Biochemist: A phenylalanine on a target helix sits ringed by antibody side chains. The target is the B5 domain of the phenylalanine–tRNA ligase beta subunit from Rhodospirillum rubrum: VWRRTIALRPARVARLGGVAVERAEMVAKLRALGCTVEDDGAEALRVDPPSWRVDIGAEHDLIEEVVRLHGFDLVPA

The starting antibody Fv is: VH: QVQLVQSGAEVKKPGASVKVSCKAFGYTFTSSFIHWVRQAPGQGLEWVGWINPKNGGAKYAQKFQGRVTMTRDTSISTAYMELSRLRSDDTAVYYCARGILIGGYMYLDVWGQGTMVTVSS VL: DIQMTQSPSSVSASVGDRVTIACRASQDIRSLLNWYQQRPGKAPQLLIYAASSLQSGVPSRFSGSGSGTDFTLTINSLQPEDFATYYCQQDKQPSSTFGGGTKLEIK

Co-folded model of the target and the binder:
């Protein structure tokens, strides 16, 4: 059985994604995708994607998902 | 039995505005997005935008920026699309559709019956 | 914006045939692609989401495949009610786009 735990550094979401997303929001969005997320306060979150998301294999894929889901939460100014 | 029911056909002159309504039945209105998609006669589907009824946030196709406004009234489970400065090429059937966001996938699982908007002089 | 190109624009086929419809994205959309069916005079209906997941109530003769930029809708054993236009749609970006459509004509 093959399993993958991916380290996601929250600071890279802002740098590569161009948007500020709070750490707690990242955890909530990833859990809503079906990921298991461990947040022990370290620099990186430990993220296990669900088995049917074979397209999620690296930190970059998680960053894209966080940014994409954040884009659906737009609020009028 | 989830259903979206749209307002009736509209005939407008160039330069006018039109406001189409979409009333939701059979589900919690604020739990899903409402997308608007139009189809000119004999043509394909064209995405206009979406609104999130929970918070009123909306995203529009760039082509419609500045001419379209999407709103909602959660007390009557109704979404609205208003298109201003109408031109003859805005003649189309306008559909609303429920957008489900689950597991990171957005898809349009229930569609309204469509509203014909005709723009002619 | 991500452009979606469908091919062919139309196809004629007989009942019982296997039909394949292609959709190409201008950039990588992973598996964030949906397929819709529109019968003449009707609103569109969802067939497939997430590239390959069949919507409830859709017959098993429909299947979707692909990832990245190249996607395929396949109809096995074509039926008369499958006469319709088929559209792909990307949901990679919050600003969505549809393909131009493929009209399936029976016979």
């Amino acid at each position: 059985v093959w399993r993958r735990t991916i380290a996601l550094r929250p600071a890279r979401v802002a740098r590569l994604g161009g948007v500020a997303v709070e750490r707690a929001e990242m955890v909530a969005k990833l859990r809503a995708l079906g990921c298991t997320v461990e947040d022990d306060g370290a620099e990186a979150l430990r993220v296990d994607p669900p088995s049917w998301r074979v397209d999620i294999g690296a930190e970059h894929d998680l960053i894209e998902e966080v940014v994409r889901l954040h884009g659906f939460d737009l609020v009028p100014a | 039995q989830v259903q979206l029911v749209q307002s009736g056909a509209e005939v407008k002159k160039p330069g006018a505005s039109v406001k189409v309504s979409c009333k939701a039945f059979g589900y919690t209105f604020t739990s899903s997005f409402i997308h608007w998609v139009r189809q000119a006669p004999g043509q394909g589907l064209e995405w206009v935008g979406w609104i999130n009824p929970k918070n009123g946030g909306a995203k529009y196709a760039q082509k419609f920026q500045g001419r379209v406004t999407m709103t909602r009234d959660t007390s009557i489970s109704t979404a609205y699309m208003e298109l201003s400065r109408l031109r003859s090429d805005d003649t189309a059937v306008y559909y609303c559709a429920r957008g489900i966001l689950i597991g990171g996938y957005m898809y349009l699982d229930v569609w309204g019956q469509g509203t014909m908007v005709t723009v002619s002089s | 914006d991500i452009q979606m190109t469908q091919s062919p624009s139309s196809v004629s086929a007989s009942v019982g045939d296997r039909v394949t419809i292609a959709c190409r994205a201008s950039q990588d959309i992973r598996s964030l692609l949906n397929w819709y069916q529109q019968r003449p005079g009707k609103a569109p209906q969802l067939l497939i989401y997430a590239a390959s997941s069949l919507q409830s109530g859709v017959p098993s003769r429909f299947s979707g495949s692909g990832s990245g930029t190249d996607f395929t809708l396949t109809i096995n054993s074509l039926q008369p009610e499958d006469f319709a236009t088929y559209y792909c749609q990307q949901d990679k970006q919050p600003s969505s786009t549809f393909g131009g459509g493929t009209k399936l004509e029976i016979k």

Structural biologist: That residue is Phe72. Every structure and binding effect we discuss is computed, not measured. HC and LC mark heavy- and light-chain residues, numbered sequentially along each chain; unmarked residues are the target's. Each mutant is made from and compared with the reference, the best design so far.

Biochemist: What about tyrosine in place of HC Phe33, which rests against Phe72, plus glutamate in place of LC Arg30, which forms salt bridges with Asp55, Glu64 and Glu65?

Structural biologist: The pair is predicted to weaken binding, and no reliable pose emerges. That acidic patch plausibly repels glutamate, but neither mutation can be blamed alone.

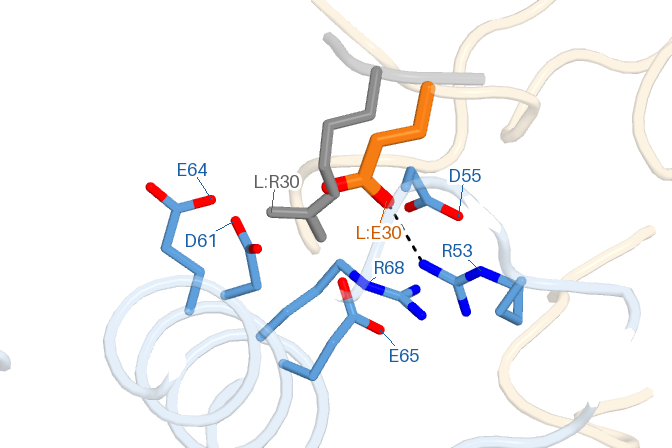
Glutamate (orange) in place of LC Arg30 (gray), with target residues including Asp55, Glu64 and Glu65 (blue). Only one of the repeated predictions is pictured each time, with dashes for its possible hydrogen bonds; only those that persist from model to model count as bonds in the text.

Biochemist: And valine in place of HC Gly56, which grazes Pro76?

Structural biologist: Predicted affinity holds about level. Valine finds no lasting contact.

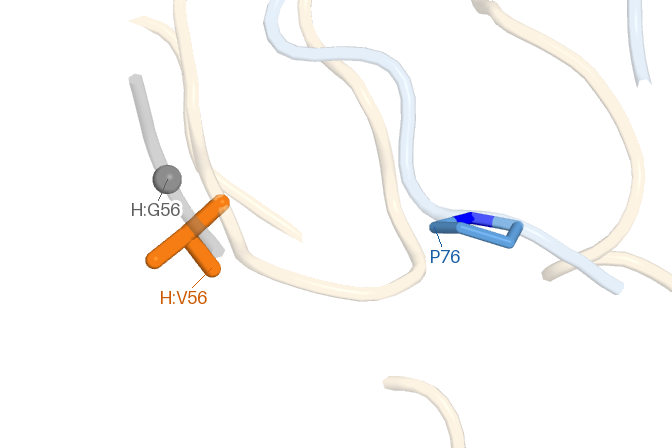
Valine in place of HC Gly56, with Pro76.

Biochemist: HC Tyr105 lies against Arg53 and hydrogen-bonds to it. What does arginine in its place do?

Structural biologist: Predicted binding scarcely changes. Those contacts give way to neighbouring positive charges, so they don't explain the tolerance.

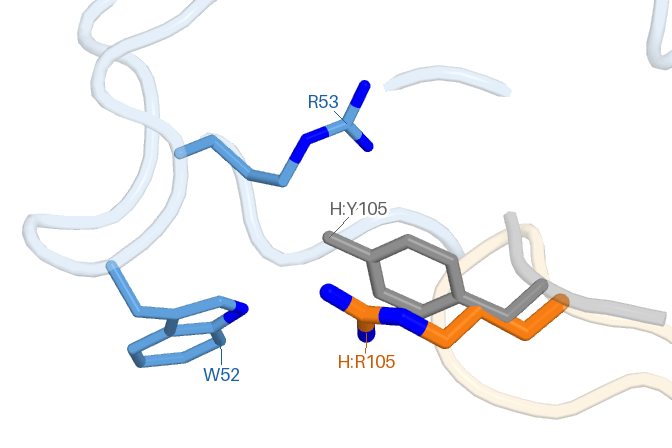
Arginine in place of HC Tyr105, with Trp52 and Arg53.

Biochemist: Also in CDR-H3, phenylalanine in place of HC Gly103, which has a backbone hydrogen bond to Arg53?

Structural biologist: That is predicted to strengthen binding and becomes the reference. The bond goes, but the ring settles against Gly34 and Trp52, probably burying surface that glycine cannot cover. LC Arg30 also gains a salt bridge to Asp61.

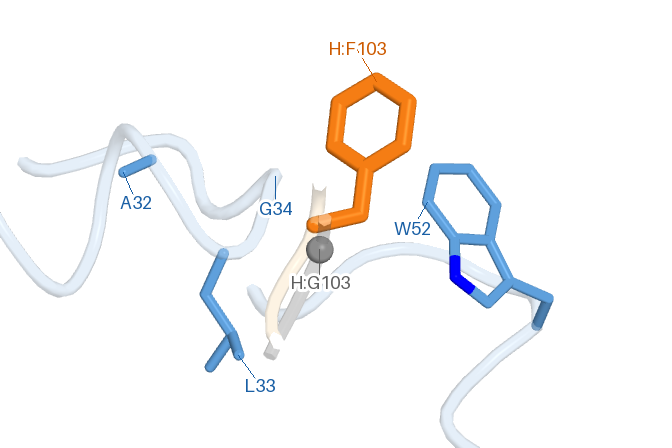
Phenylalanine in place of HC Gly103, with Gly34 and Trp52.

Biochemist: How about glutamate in place of LC Lys92, which brushes Glu64 and Arg68 from CDR-L3?

Structural biologist: Predicted affinity falls. The new carboxylate sits near Glu64 and Glu65, suggesting repulsion, and LC Arg30 loses its bridges to Asp61 and Glu64.

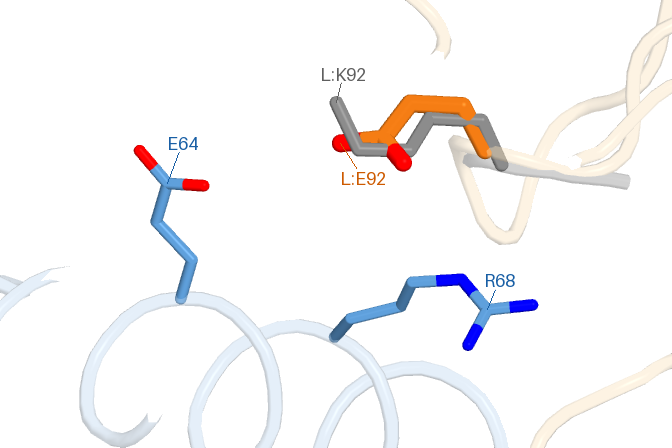
Glutamate in place of LC Lys92, with Glu64 and Arg68.

Biochemist: In CDR-H2, tryptophan in place of HC Asn52, which just reaches Phe72?

Structural biologist: It is predicted to impair binding severely. Tryptophan makes no stable target contact. Its bulk may fit poorly, though the contacts don't explain so large a loss.

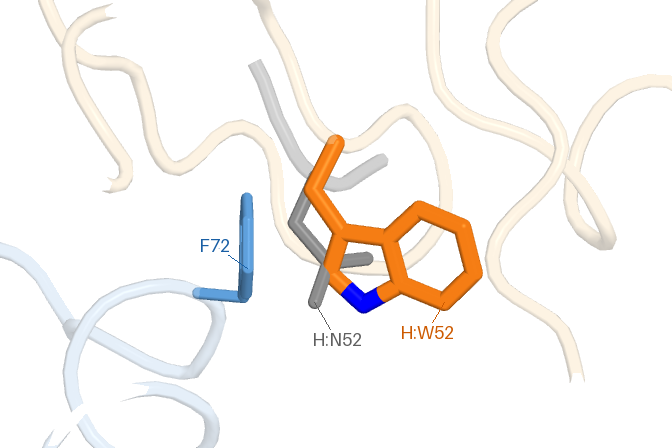
Tryptophan in place of HC Asn52, with Phe72.

Biochemist: HC Leu101 leans on Phe72. What happens with tyrosine in its place?

Structural biologist: This mutation is predicted to diminish binding. Tyrosine touches both Leu69 and Phe72, but HC Phe103 loses contact with Gly34, so the larger residue may displace the loop.

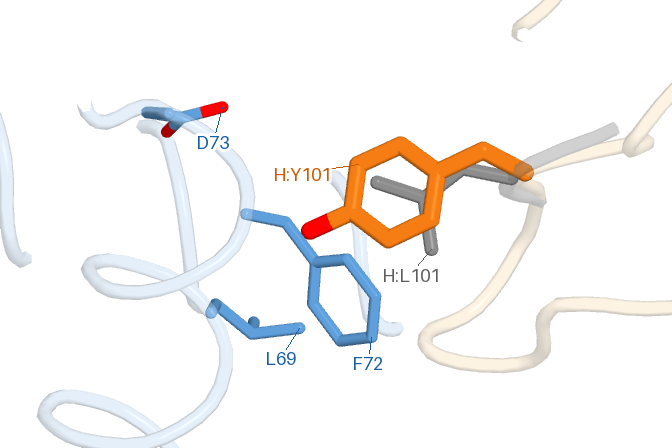
Tyrosine in place of HC Leu101, with Leu69 and Phe72.

Biochemist: And tyrosine in place of LC Lys92, with its light touch on Glu64 and Arg68?

Structural biologist: Predicted affinity rises, making this the reference. Tyrosine lies against both residues and hydrogen-bonds to Glu64, while LC Arg30 gains a bond to the Asp55 backbone. That apparently outweighs losing the bridge from LC Arg30 to Glu65 and the Arg68 contacts of LC Leu32 and LC Asp91.

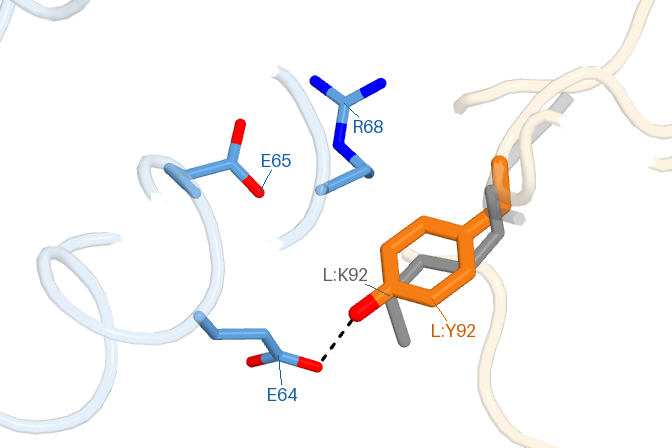
Tyrosine in place of LC Lys92, with Glu64, Glu65 and Arg68.

Biochemist: What of tyrosine in place of LC Leu32 together with asparagine in place of LC Asp91? Both old residues now skim Arg68, the aspartate also Phe72.

Structural biologist: Together they are predicted to improve binding, and both enter the reference. Tyrosine hydrogen-bonds to Arg53, Glu65 and Arg68, packing against the latter two, and LC Tyr92 gains a backbone bond to Arg68. Asparagine remains peripheral. The contacts point toward tyrosine, but this mutant cannot separate their contributions.

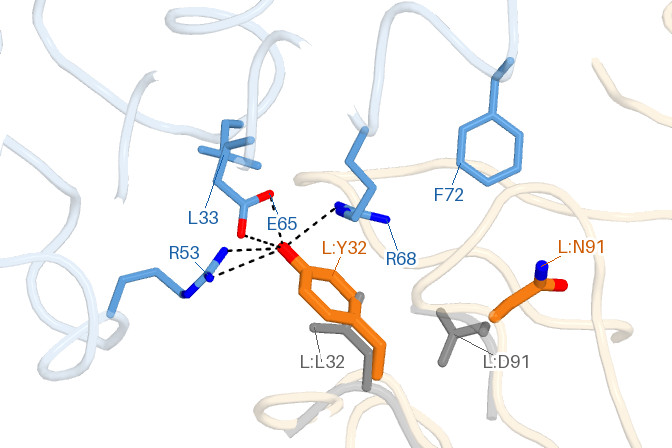
Tyrosine and asparagine in place of LC Leu32 and LC Asp91, with Arg53, Glu65, Arg68 and Phe72.

Biochemist: Leucine in place of HC Tyr105, which by now only grazes Trp52 and Arg53?

Structural biologist: Leucine is predicted to weaken binding and holds no steady contact. Since arginine is tolerated in the starting design, this position may prefer a long side chain with a polar end.

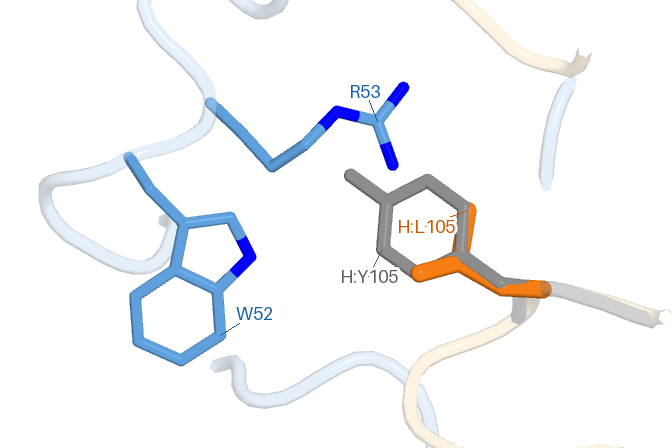
Leucine in place of HC Tyr105, with Trp52 and Arg53.

Biochemist: HC Met106 presses against Phe72. How does phenylalanine fare in its place?

Structural biologist: Here predicted affinity falls. The ring still meets Phe72, but HC Leu101 no longer does. Flexible methionine probably shares that space more easily.

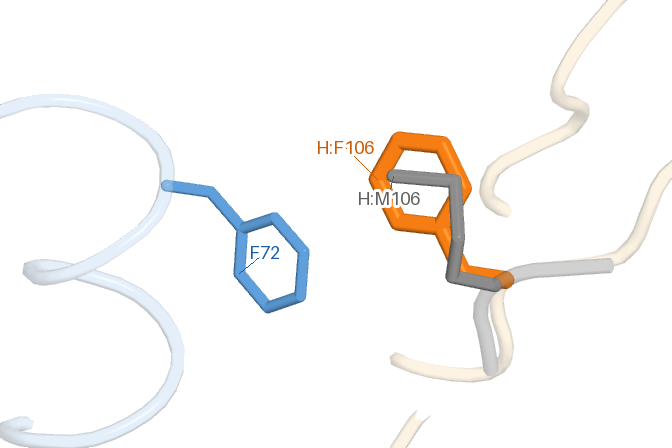
Phenylalanine in place of HC Met106, with Phe72.

Biochemist: What about aspartate in place of LC Tyr32, the partner of Arg53, Glu65 and Arg68?

Structural biologist: It is predicted to impair binding. Aspartate hardly reaches Arg68, the tyrosine's hydrogen bonds vanish, and LC Arg30 loses its Asp61 bridge. Reach and ring surface seem more useful here than a charge opposite to the arginines.

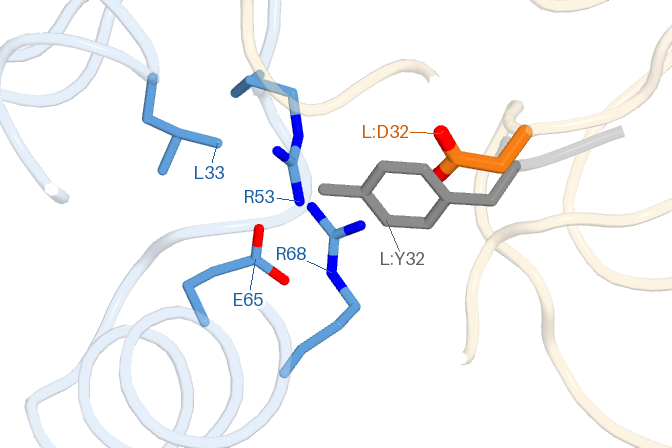
Aspartate in place of LC Tyr32, with Arg53, Glu65 and Arg68.

Biochemist: Threonine in place of HC Ala58, which lightly touches Leu74?

Structural biologist: Predicted affinity is essentially unchanged. Threonine only brushes Leu74 and Pro76, probably too lightly to matter.

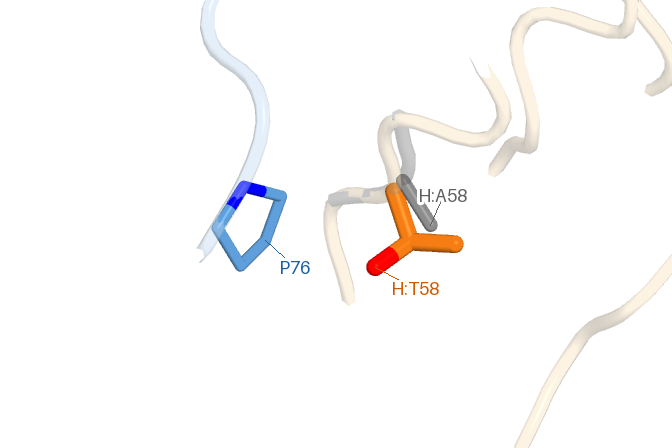
Threonine in place of HC Ala58, with Pro76.

Biochemist: Consider tryptophan in place of HC Gly57, which skims Leu74 through Pro76, with isoleucine in place of LC Arg30, now bridging Asp55, Asp61 and Glu64.

Structural biologist: The combination is predicted to diminish binding. Tryptophan meets Asp73 and isoleucine meets Asp55, but the salt bridges disappear and LC Tyr92 lets go of Glu64. Lost charge pairing is a likely cause, though neither mutation is isolated.

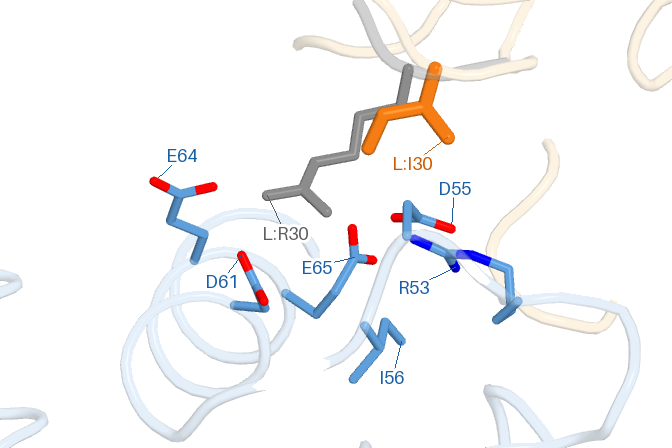
Isoleucine in place of LC Arg30, with Asp55, Asp61 and Glu64.

Biochemist: And tyrosine in place of HC Phe103, which now covers Leu33, Gly34 and Trp52 and bonds backbone to backbone with Ala32?

Structural biologist: Predicted binding stays about the same, so the reference stands. The backbone bond goes but the packing persists, suggesting that the ring is what counts.

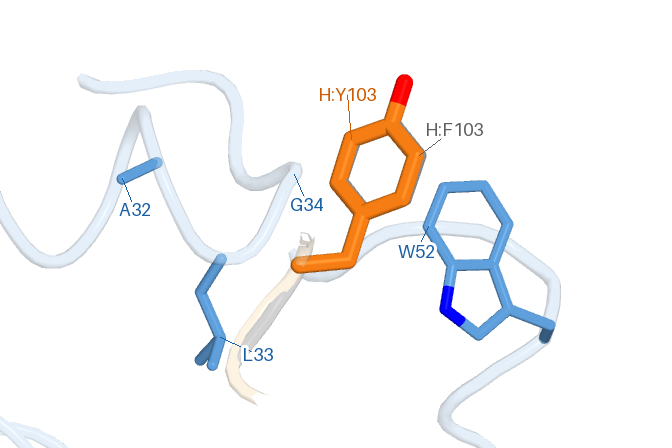
Tyrosine in place of HC Phe103, with Ala32, Leu33, Gly34 and Trp52.

Biochemist: Which design comes out best?

Structural biologist: The one carrying HC Phe103, LC Tyr32, LC Asn91 and LC Tyr92, with predicted affinity far above the start: VH: QVQLVQSGAEVKKPGASVKVSCKAFGYTFTSSFIHWVRQAPGQGLEWVGWINPKNGGAKYAQKFQGRVTMTRDTSISTAYMELSRLRSDDTAVYYCARGILIFGYMYLDVWGQGTMVTVSS VL: DIQMTQSPSSVSASVGDRVTIACRASQDIRSYLNWYQQRPGKAPQLLIYAASSLQSGVPSRFSGSGSGTDFTLTINSLQPEDFATYYCQQNYQPSSTFGGGTKLEIK

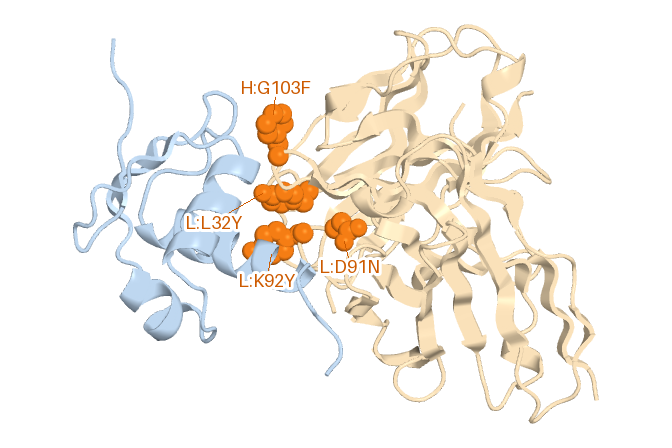
The final complex, with the target pale blue, the binder pale orange and the changed side chains as orange spheres.

Biochemist: So what does this target want from a binder?

Structural biologist: The predictions favor a hydrophobic collar around Phe72, made of HC Phe33, HC Trp50, HC Leu101, HC Met106 and LC Pro94, plus an aromatic ring at HC 103 against Gly34 and Trp52. On the charged surface, they favor arginine at LC 30 for Asp55, Asp61 and Glu64, and tyrosines at LC 32 and LC 92, which combine packing with hydrogen bonds around Glu64, Glu65 and Arg68.

They disfavor acidic side chains at LC 32 and LC 92, and probably the loss of positive charge at LC 30. They also argue against leucine at HC 105 and against adding bulky rings near Phe72 at HC 52, HC 101 or HC 106.